This site on a UspA domain-containing protein asked a binder to satisfy two kinds of chemistry at once. A strand offered backbone groups for hydrogen bonding, while the neighbouring helix exposed leucine and phenylalanine among charged side chains.

Target sequence: MAGVSPGQEVPVVLSVLGRPPTGRPPGVLAACDGSDGSLWALDRAMTEAELFGLPLYVLAVVNPAPAGYPPGMAELVQESVETLVESMADGLRRAVATVLRQRVRPYAGEMSLHVVLGNVIEVLLEASTRQHTLVVGTRGNGGFARLLLGSVSSAAVHHAACPVLVVPAPAEG

Starting minibinder, 75 residues: DSEPARTLQRLYASLRRALAENPGADRYNIVVPVELPGVPWLYPFRGMSRERIEEYIAAVEAAAARYGVELSDEQ

A model of the two together, with the target as the first chain:
Amino acid sequence: MAGVSPGQEVPVVLSVLGRPPTGRPPGVLAACDGSDGSLWALDRAMTEAELFGLPLYVLAVVNPAPAGYPPGMAELVQESVETLVESMADGLRRAVATVLRQRVRPYAGEMSLHVVLGNVIEVLLEASTRQHTLVVGTRGNGGFARLLLGSVSSAAVHHAACPVLVVPAPAEG
Amino acid sequence: DSEPARTLQRLYASLRRALAENPGADRYNIVVPVELPGVPWLYPFRGMSRERIEEYIAAVEAAAARYGVELSDEQ
């Protein structure tokens, strides 16, 4: 195998599954939405998976109807949902590629990517049920904001069925 | 005194202490600092049963064996 520099590349065949990870076997579950804050959480999740010798499940959730659509718009919503899912899948691949390129140590563990339709909090909590650890980020950047949990990380800390690791984003310089 | 050794030791000591200090508790809330000293509001274990904590301790012990880390009840 060719030597791997610190900028590890993402395998070309890295597929994205349309269903939540089952936790069979239990692993590290990382919530990722493609934001800069979630990249820090993803990087730490890789480290946690390495530390425990567990698979890494990376999960993004797409809410197809955040504002609620009238029934008469179902066909237009369907086409829009398919586009959103593909956009999120591409974003997730890019997020993983970014983190792999930036890591000092290459990540050699098992990893699977998942994009699931639904309510973010509900899908995440259910997916965590059989997992070893759930890794989530905090809200945004900035001094006071980096000390506060967003709605997803707050729900995870209070309700997840497995231990939760909350990863704050670095402060802006 | 590597980062894996420090992480595993903190997890081990904190989790075992929580179980020993409150042996009859239904649920445990345990805070173990990770990677970011000085961020005291991290809550990696909230509302966990004794069984879940014991499973996590076993995982810590297995990881420690892989890294050649000796664990103790002291921090």

All structures and outcomes here were computed, by modelling each complex and assessing its interface, and none was measured.

In the starting model, the binder's second strand paired with the target strand at Val164, and its two helices lay against target Leu51 and Phe52. Each variant was made from the best design so far, the incumbent, and compared with it.

## Variant 1: R66A

Arg66, in the binder's second helix, hydrogen-bonded to the backbone of target Glu50 and Leu51. Basically, R66A pushed predicted binding downward. Alanine made no lasting contact, so the loss of those hydrogen bonds was the likely cost in this setting. The mutation was dropped.

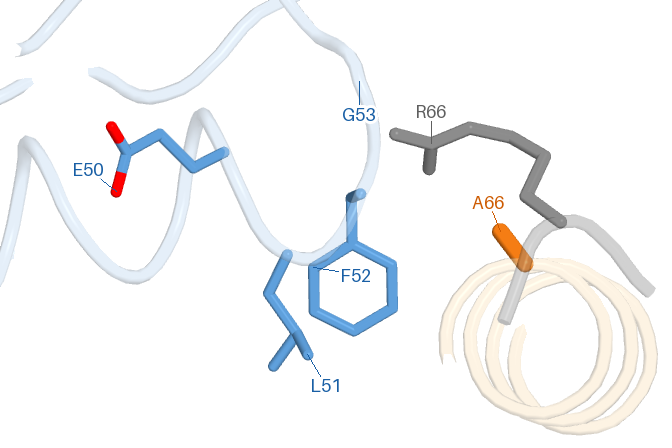
R66A, with the old side chain gray, the new one orange, and target Glu50, Leu51, Phe52 and Gly53 blue. Each close-up shows one of several predicted models, with close polar atoms joined by dashes; the text follows the consensus of the predictions, so the two can differ.

## Variant 2: E35D+R46S+R66A

Binder Glu35 sat in a loop without a steady partner, Arg46 on the second strand rested against target His158, and Arg66 bonded to the target helix backbone. E35D+R46S+R66A: a worse binder, by prediction. The complex could not be modelled reliably, so the effect of the other mutations could not be separated from that of R66A.

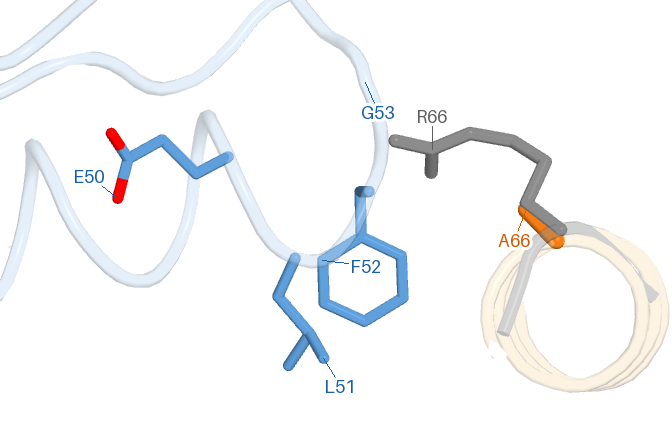
The R66A mutation of this variant, beside target Glu50, Leu51 and Phe52.

## Variant 3: M48Y+R52M+Y67L

Binder Met48, on the second strand, lay against target Cys162 and Pro163. From the binder's second helix, Arg52 grazed target Ala161 and Cys162, and Tyr67 covered target Leu51. The predicted call on M48Y+R52M+Y67L was reduced binding. No trustworthy placement emerged, which left the responsible mutation unidentified.

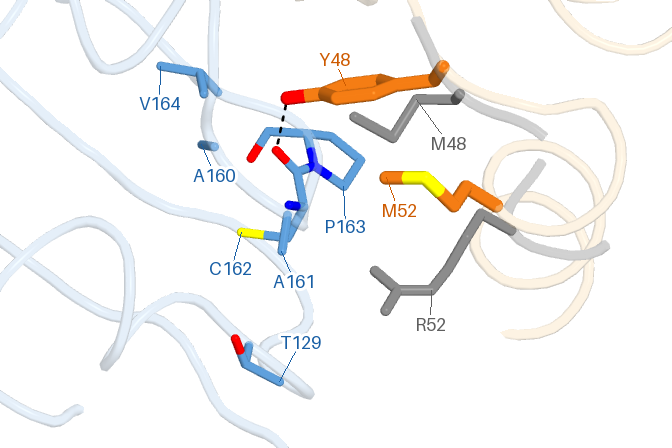
M48Y and R52M near target Ala161, Cys162 and Pro163.

## Variant 4: L8V+L11I+R52A

In the binder's first helix, Leu8 touched target Leu51 and Leu11 just reached target Phe52, while binder Arg52 skimmed target Ala161 and Cys162. The takeaway for L8V+L11I+R52A was that predicted binding deteriorated sharply. The binder's position became uncertain. Beta-branched valine and isoleucine generally suit helices less well than leucine, which may have contributed.

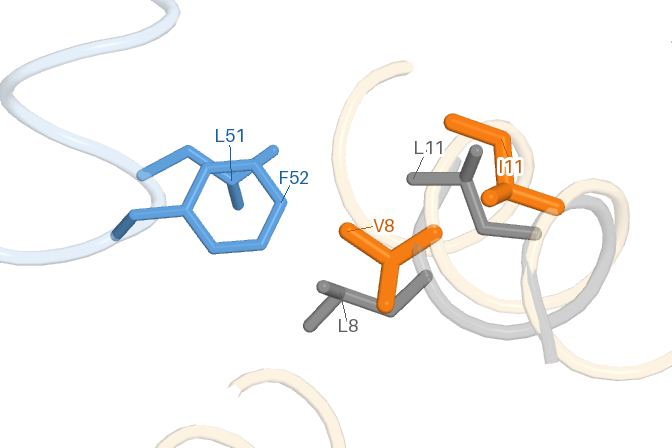
L8V and L11I laid onto the earlier design's pose, with target Leu51 and Phe52.

## Variant 5: F45L

Phe45, on the binder's second strand, rested on target Pro163. Against the incumbent, F45L likely lost on predicted binding. There was no dependable model of the new contacts, but aromatic faces sit well against proline rings, and leucine may have been a poor substitute despite being hydrophobic.

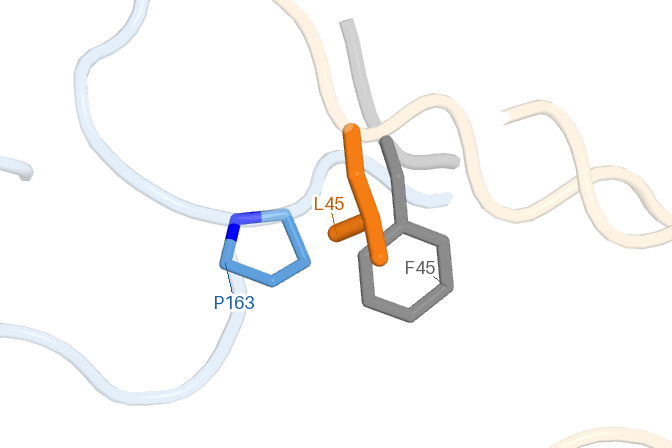
F45L beside target Pro163.

## Variant 6: R52H

Arg52, in the binder's second helix, made only glancing contact with target Ala161 and Cys162. R52H versus the incumbent: predicted weaker. The variant could not be placed with confidence, and so slight an original contact did not explain the result. The starting design remained the incumbent.

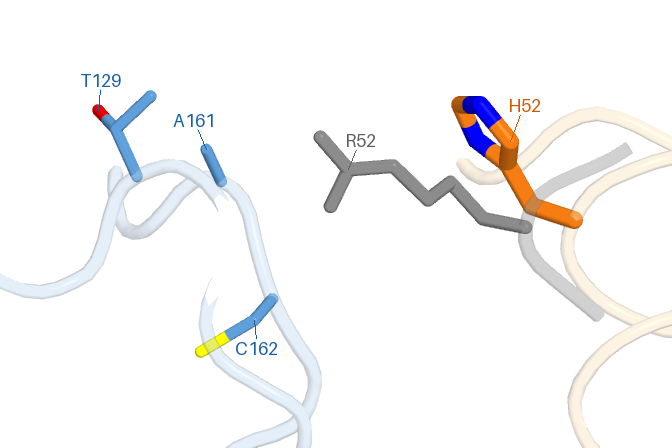
R52H with target Thr129, Ala161 and Cys162.

## Variant 7: A59S

Ala59, in the binder's second helix, sat against target Phe52. A59S pushed predicted binding steeply upward, and this variant became the incumbent.

Serine kept that contact and added a hydrogen bond to target His132. Elsewhere, binder Leu8 gained contact with target Phe52, while binder Tyr56 lost its hydrogen bond to target Thr133. The likely advantage was a hydroxyl small enough to fit beside the phenyl ring while reaching a polar partner.

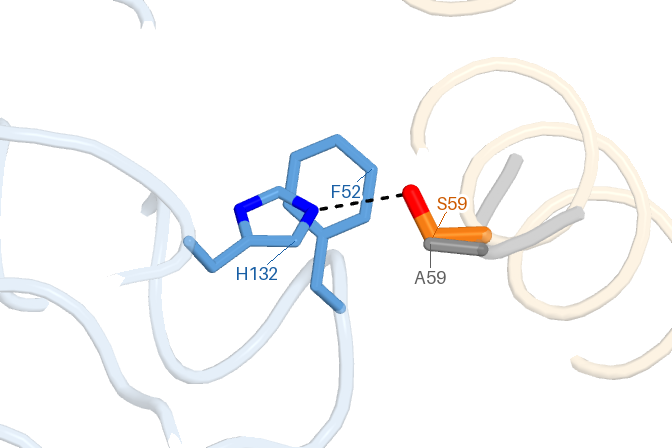
A59S with target Phe52 and His132.

## Variant 8: L8I+W41E+M48A

Binder Leu8 now touched target Leu51 and Phe52. On the binder's second strand, Trp41 spread across target Arg44, Leu165, Val167 and Pro168, and Met48 met target Cys162 and Pro163. L8I+W41E+M48A: a far worse binder, as modelled.

Glu41 formed a salt bridge with target Arg44 but otherwise touched only Leu165. Ile8 lost target Phe52, Ala48 had no steady partner, and backbone hydrogen bonds to target Val164 and Val166 disappeared. The new charge pair apparently could not repay the lost nonpolar contact and strand pairing.

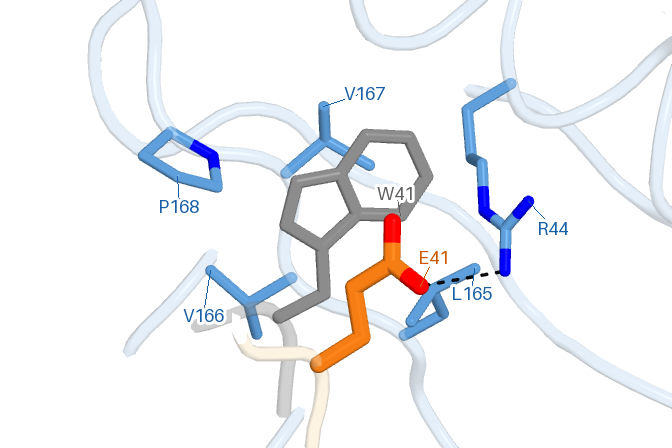
W41E among target Arg44, Leu165, Val167 and Pro168.

## Variant 9: Y43F+Y56Q+S59F

Tyr43, on the binder's second strand, hydrogen-bonded to target Arg44 and Glu48 and touched Leu165. In its second helix, Tyr56 lay against target Phe52, His132 and Pro163, and Ser59 bonded to that histidine. For Y43F+Y56Q+S59F, the prediction was reduced binding.

Phe43 shifted to target Leu51 and Phe52, Gln56 bonded to the backbone of target His132, and Phe59 touched target Pro26, Phe52, Leu54 and His132. Removing the hydroxyls at 43 and 59 may have outweighed these gains, although binder Glu3 also lost its salt bridge.

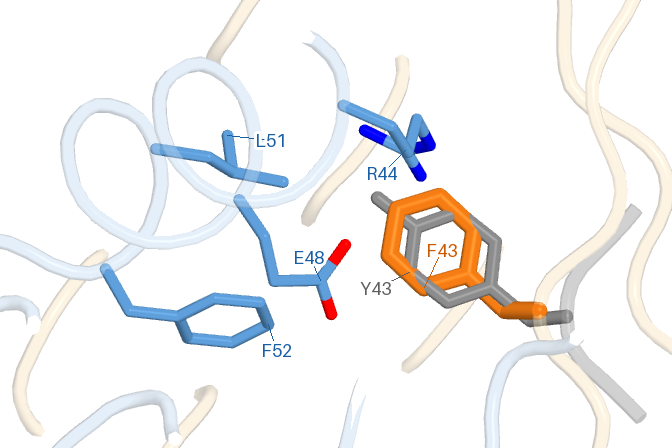
Y43F, with the old binder laid onto the new pose, near target Arg44, Glu48, Leu51 and Phe52.

## Variant 10: E3Y

Glu3, in the binder's first helix, formed a salt bridge with target Arg44. The takeaway for E3Y: computed binding deteriorated. Tyrosine hydrogen-bonded to target Arg44 and Glu48 and touched Thr47 and Leu51, but binder Leu42 lost its backbone bond to target Val166. Accommodating the ring may have disturbed the strand pairing.

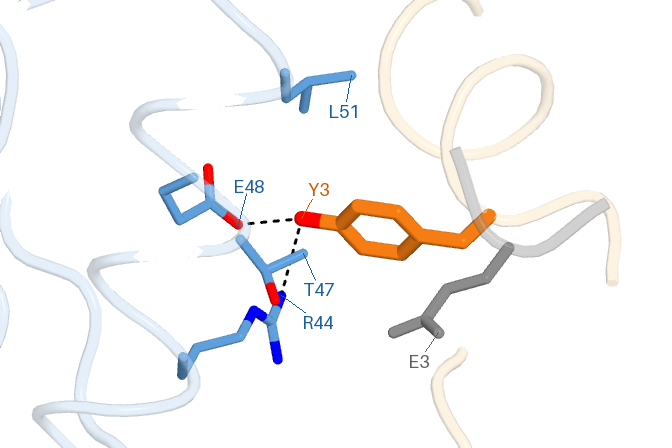
E3Y with target Arg44, Thr47, Glu48 and Leu51.

## Variant 11: A63F

Ala63, in the binder's second helix, set its methyl group against target Phe52. Against the incumbent, A63F was predicted to lose heavily on binding. No reliable arrangement was found for the complex. Most plausibly, the helix approached the target too closely here to admit a phenyl ring.

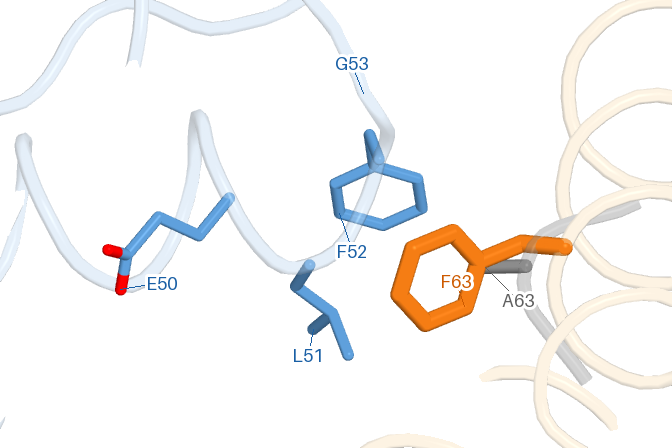
A63F laid onto the earlier design's pose, beside target Leu51, Phe52 and Gly53.

## Variant 12: Y56L+S59K+Y67D

Along the binder's second helix, Tyr56 and Ser59 both engaged target Phe52 and His132, and Tyr67 covered target Leu51. Y56L+S59K+Y67D versus the incumbent: much weaker in the prediction. The model was too uncertain to show contacts, though bringing charges up to a hydrophobic patch was a plausible cost. The A59S design stayed the incumbent.

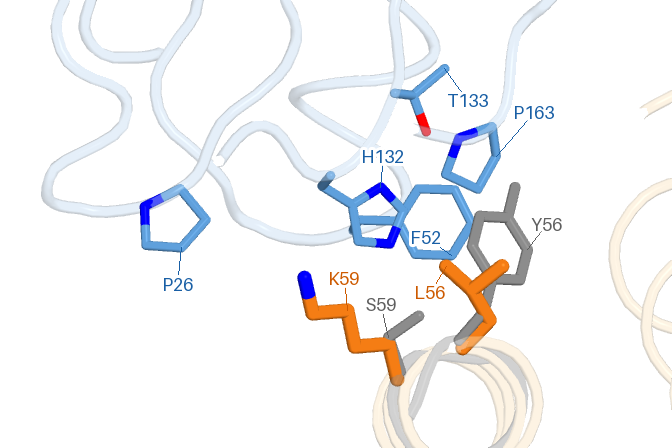
Y56L and S59K laid onto the earlier design's pose, with target Phe52, His132 and Pro163.

## Variant 13: W41Y

Trp41, on the binder's second strand, contacted target Arg44, Leu165, Val167 and Pro168. Basically, W41Y pushed modelled binding upward, and it was carried forward with Ser59. Tyrosine touched the same residues, so the contacts did not explain the gain. A smaller aromatic ring seemed sufficient for this surface.

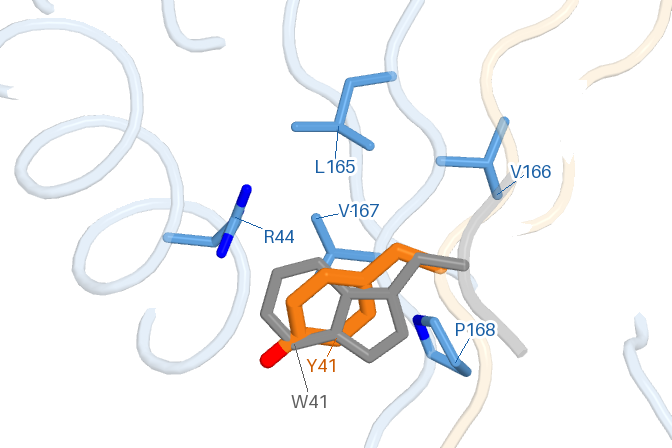
W41Y among target Arg44, Leu165, Val167 and Pro168.

## Variant 14: L42F+P44A+S59T

Binder Leu42 touched target Leu147 and paired with the backbone of Val166. Binder Pro44 paired with target Val164 and touched Val157, Val164 and Val166, while binder Ser59 bonded to target His132. L42F+P44A+S59T: a better binder by prediction, and the new incumbent.

Phe42 covered both target Leu147 and Val166, Ala44 gave up proline's side-chain contacts, and both retained their backbone bonds. Thr59 kept serine's interactions and also pressed against target His132, while binder Tyr41 lost target Pro168. Fuller packing at 42 or 59 may have supplied the gain, but no mutation was tested alone.

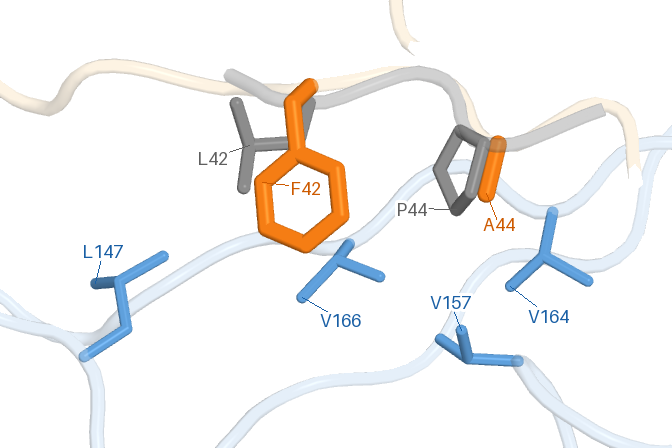
L42F and P44A with target Leu147, Val157, Val164 and Val166.

## Variant 15: P4W+R46S+Y67L

Pro4, in the binder's first helix, brushed target Leu51. Binder Arg46 touched target His158 and bonded to its backbone, and binder Tyr67 covered target Leu51 and bonded to the backbone of Glu50. The predicted call on P4W+R46S+Y67L was essentially unchanged binding, so the incumbent stayed.

Trp4 spread over target Thr47, Glu50, Leu51 and Arg105, and Ser46 bonded to the backbone of target Val157. However, Leu67 scarcely reached the target, and binder Glu3 lost its salt bridge. Gains and losses may have cancelled.

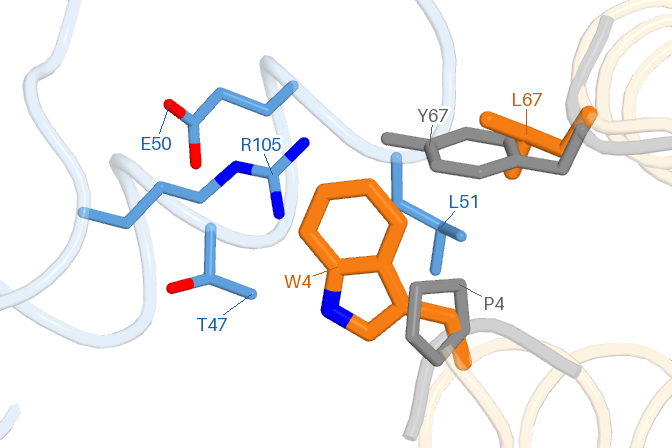
P4W and Y67L with target Thr47, Glu50, Leu51 and Arg105.

## Variant 16: F42V+A44E+R66A

Binder Phe42 and Ala44 paired with the target strand, the ring covering target Leu147 and Val166, and binder Arg66 bonded to the target helix backbone. The takeaway for F42V+A44E+R66A was that predicted binding held about steady, and the variant was not kept.

Strand pairing survived, and Glu44 reached target Val157. Val42 lost the ring's contacts, Ala66 had no steady partner, and binder Arg52 lost a bond to the backbone of target Ala161. Since R66A alone had hurt earlier, either something compensated, perhaps Glu44, or the arginine mattered less in this background.

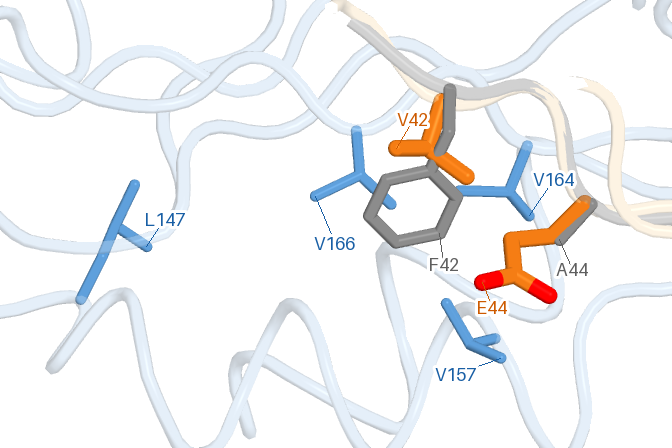
F42V and A44E with target Leu147, Val157, Val164 and Val166.

## Variant 17: Y56L

Tyr56, in the binder's second helix, lay against target His132 and Pro163. Against the incumbent, Y56L likely lost on computed binding. Leucine retained only the proline contact, and binder Thr59 lost its hydrogen bond to target His132. The tyrosine ring may have helped hold that histidine in position for its partner.

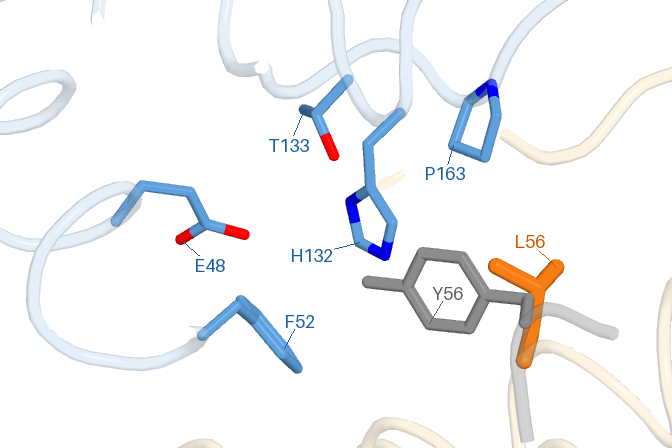
Y56L near target Phe52, His132 and Pro163.

## Variant 18: Y41Q

In the incumbent, binder Tyr41 rested on target Arg44 and Leu165. Y41Q versus the incumbent: predicted roughly equivalent, and not carried forward. Glutamine hydrogen-bonded to target Arg44 and touched both it and Val167, while binder Glu3 lost its salt bridge to that arginine. One polar interaction may simply have replaced another.

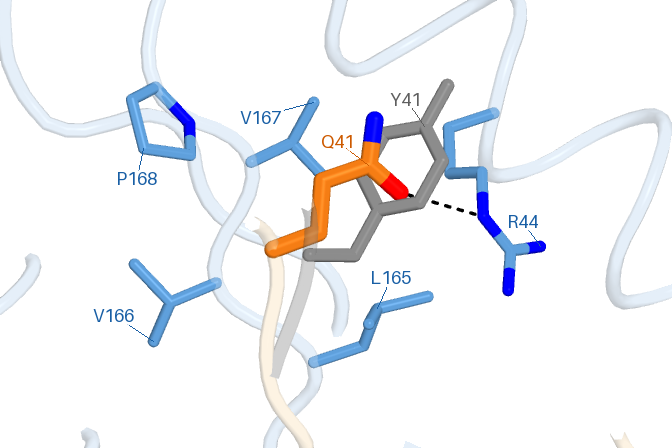
Y41Q with target Arg44, Leu165 and Val167.

## The best design and what the target favored

Variant 14 was the best overall. It differed from the start by W41Y+L42F+P44A+A59T, ranked far above it in predicted binding, and had a confidently modelled interface.

Final sequence: DSEPARTLQRLYASLRRALAENPGADRYNIVVPVELPGVPYFYAFRGMSRERIEEYIATVEAAAARYGVELSDEQ

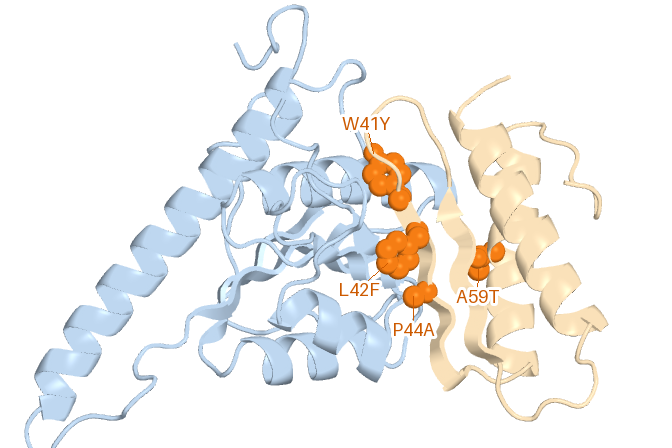
The whole final complex, with the target pale blue, the binder pale orange, and side chains that differ from the start as orange spheres.

The predictions favored a binder strand paired through positions 42 and 44 with target Val166 and Val164. Several side chains supported that pairing, with phenylalanine and alanine in the best design. At binder position 41, tyrosine outdid tryptophan, and glutamine served about as well as tyrosine. Binder Tyr43 offered a hydroxyl to target Arg44 and Glu48, while the binder's aromatic Phe45 and nonpolar Met48 covered target Pro163.

On the binder's second helix, they favored a small hydroxyl-bearing residue at 59 and tyrosine at 56, both engaging target His132, with alanine at 63 against target Phe52. Arginine was preferred to histidine at 52 and, when tested alone, to alanine at 66. Binder Leu8, Val60 and Tyr67 covered the patch formed by target Leu51 and Phe52, and binder Glu3 paired with target Arg44.

The predictions argued against bulk at binder position 63, tyrosine at 3, and leucine in place of the rings at 45 or 56. More tentatively, the combined mutations argued against introducing charges at 41, 59 or 67. New side-chain contacts did not pay off in the variants that lost backbone pairing with the target strand.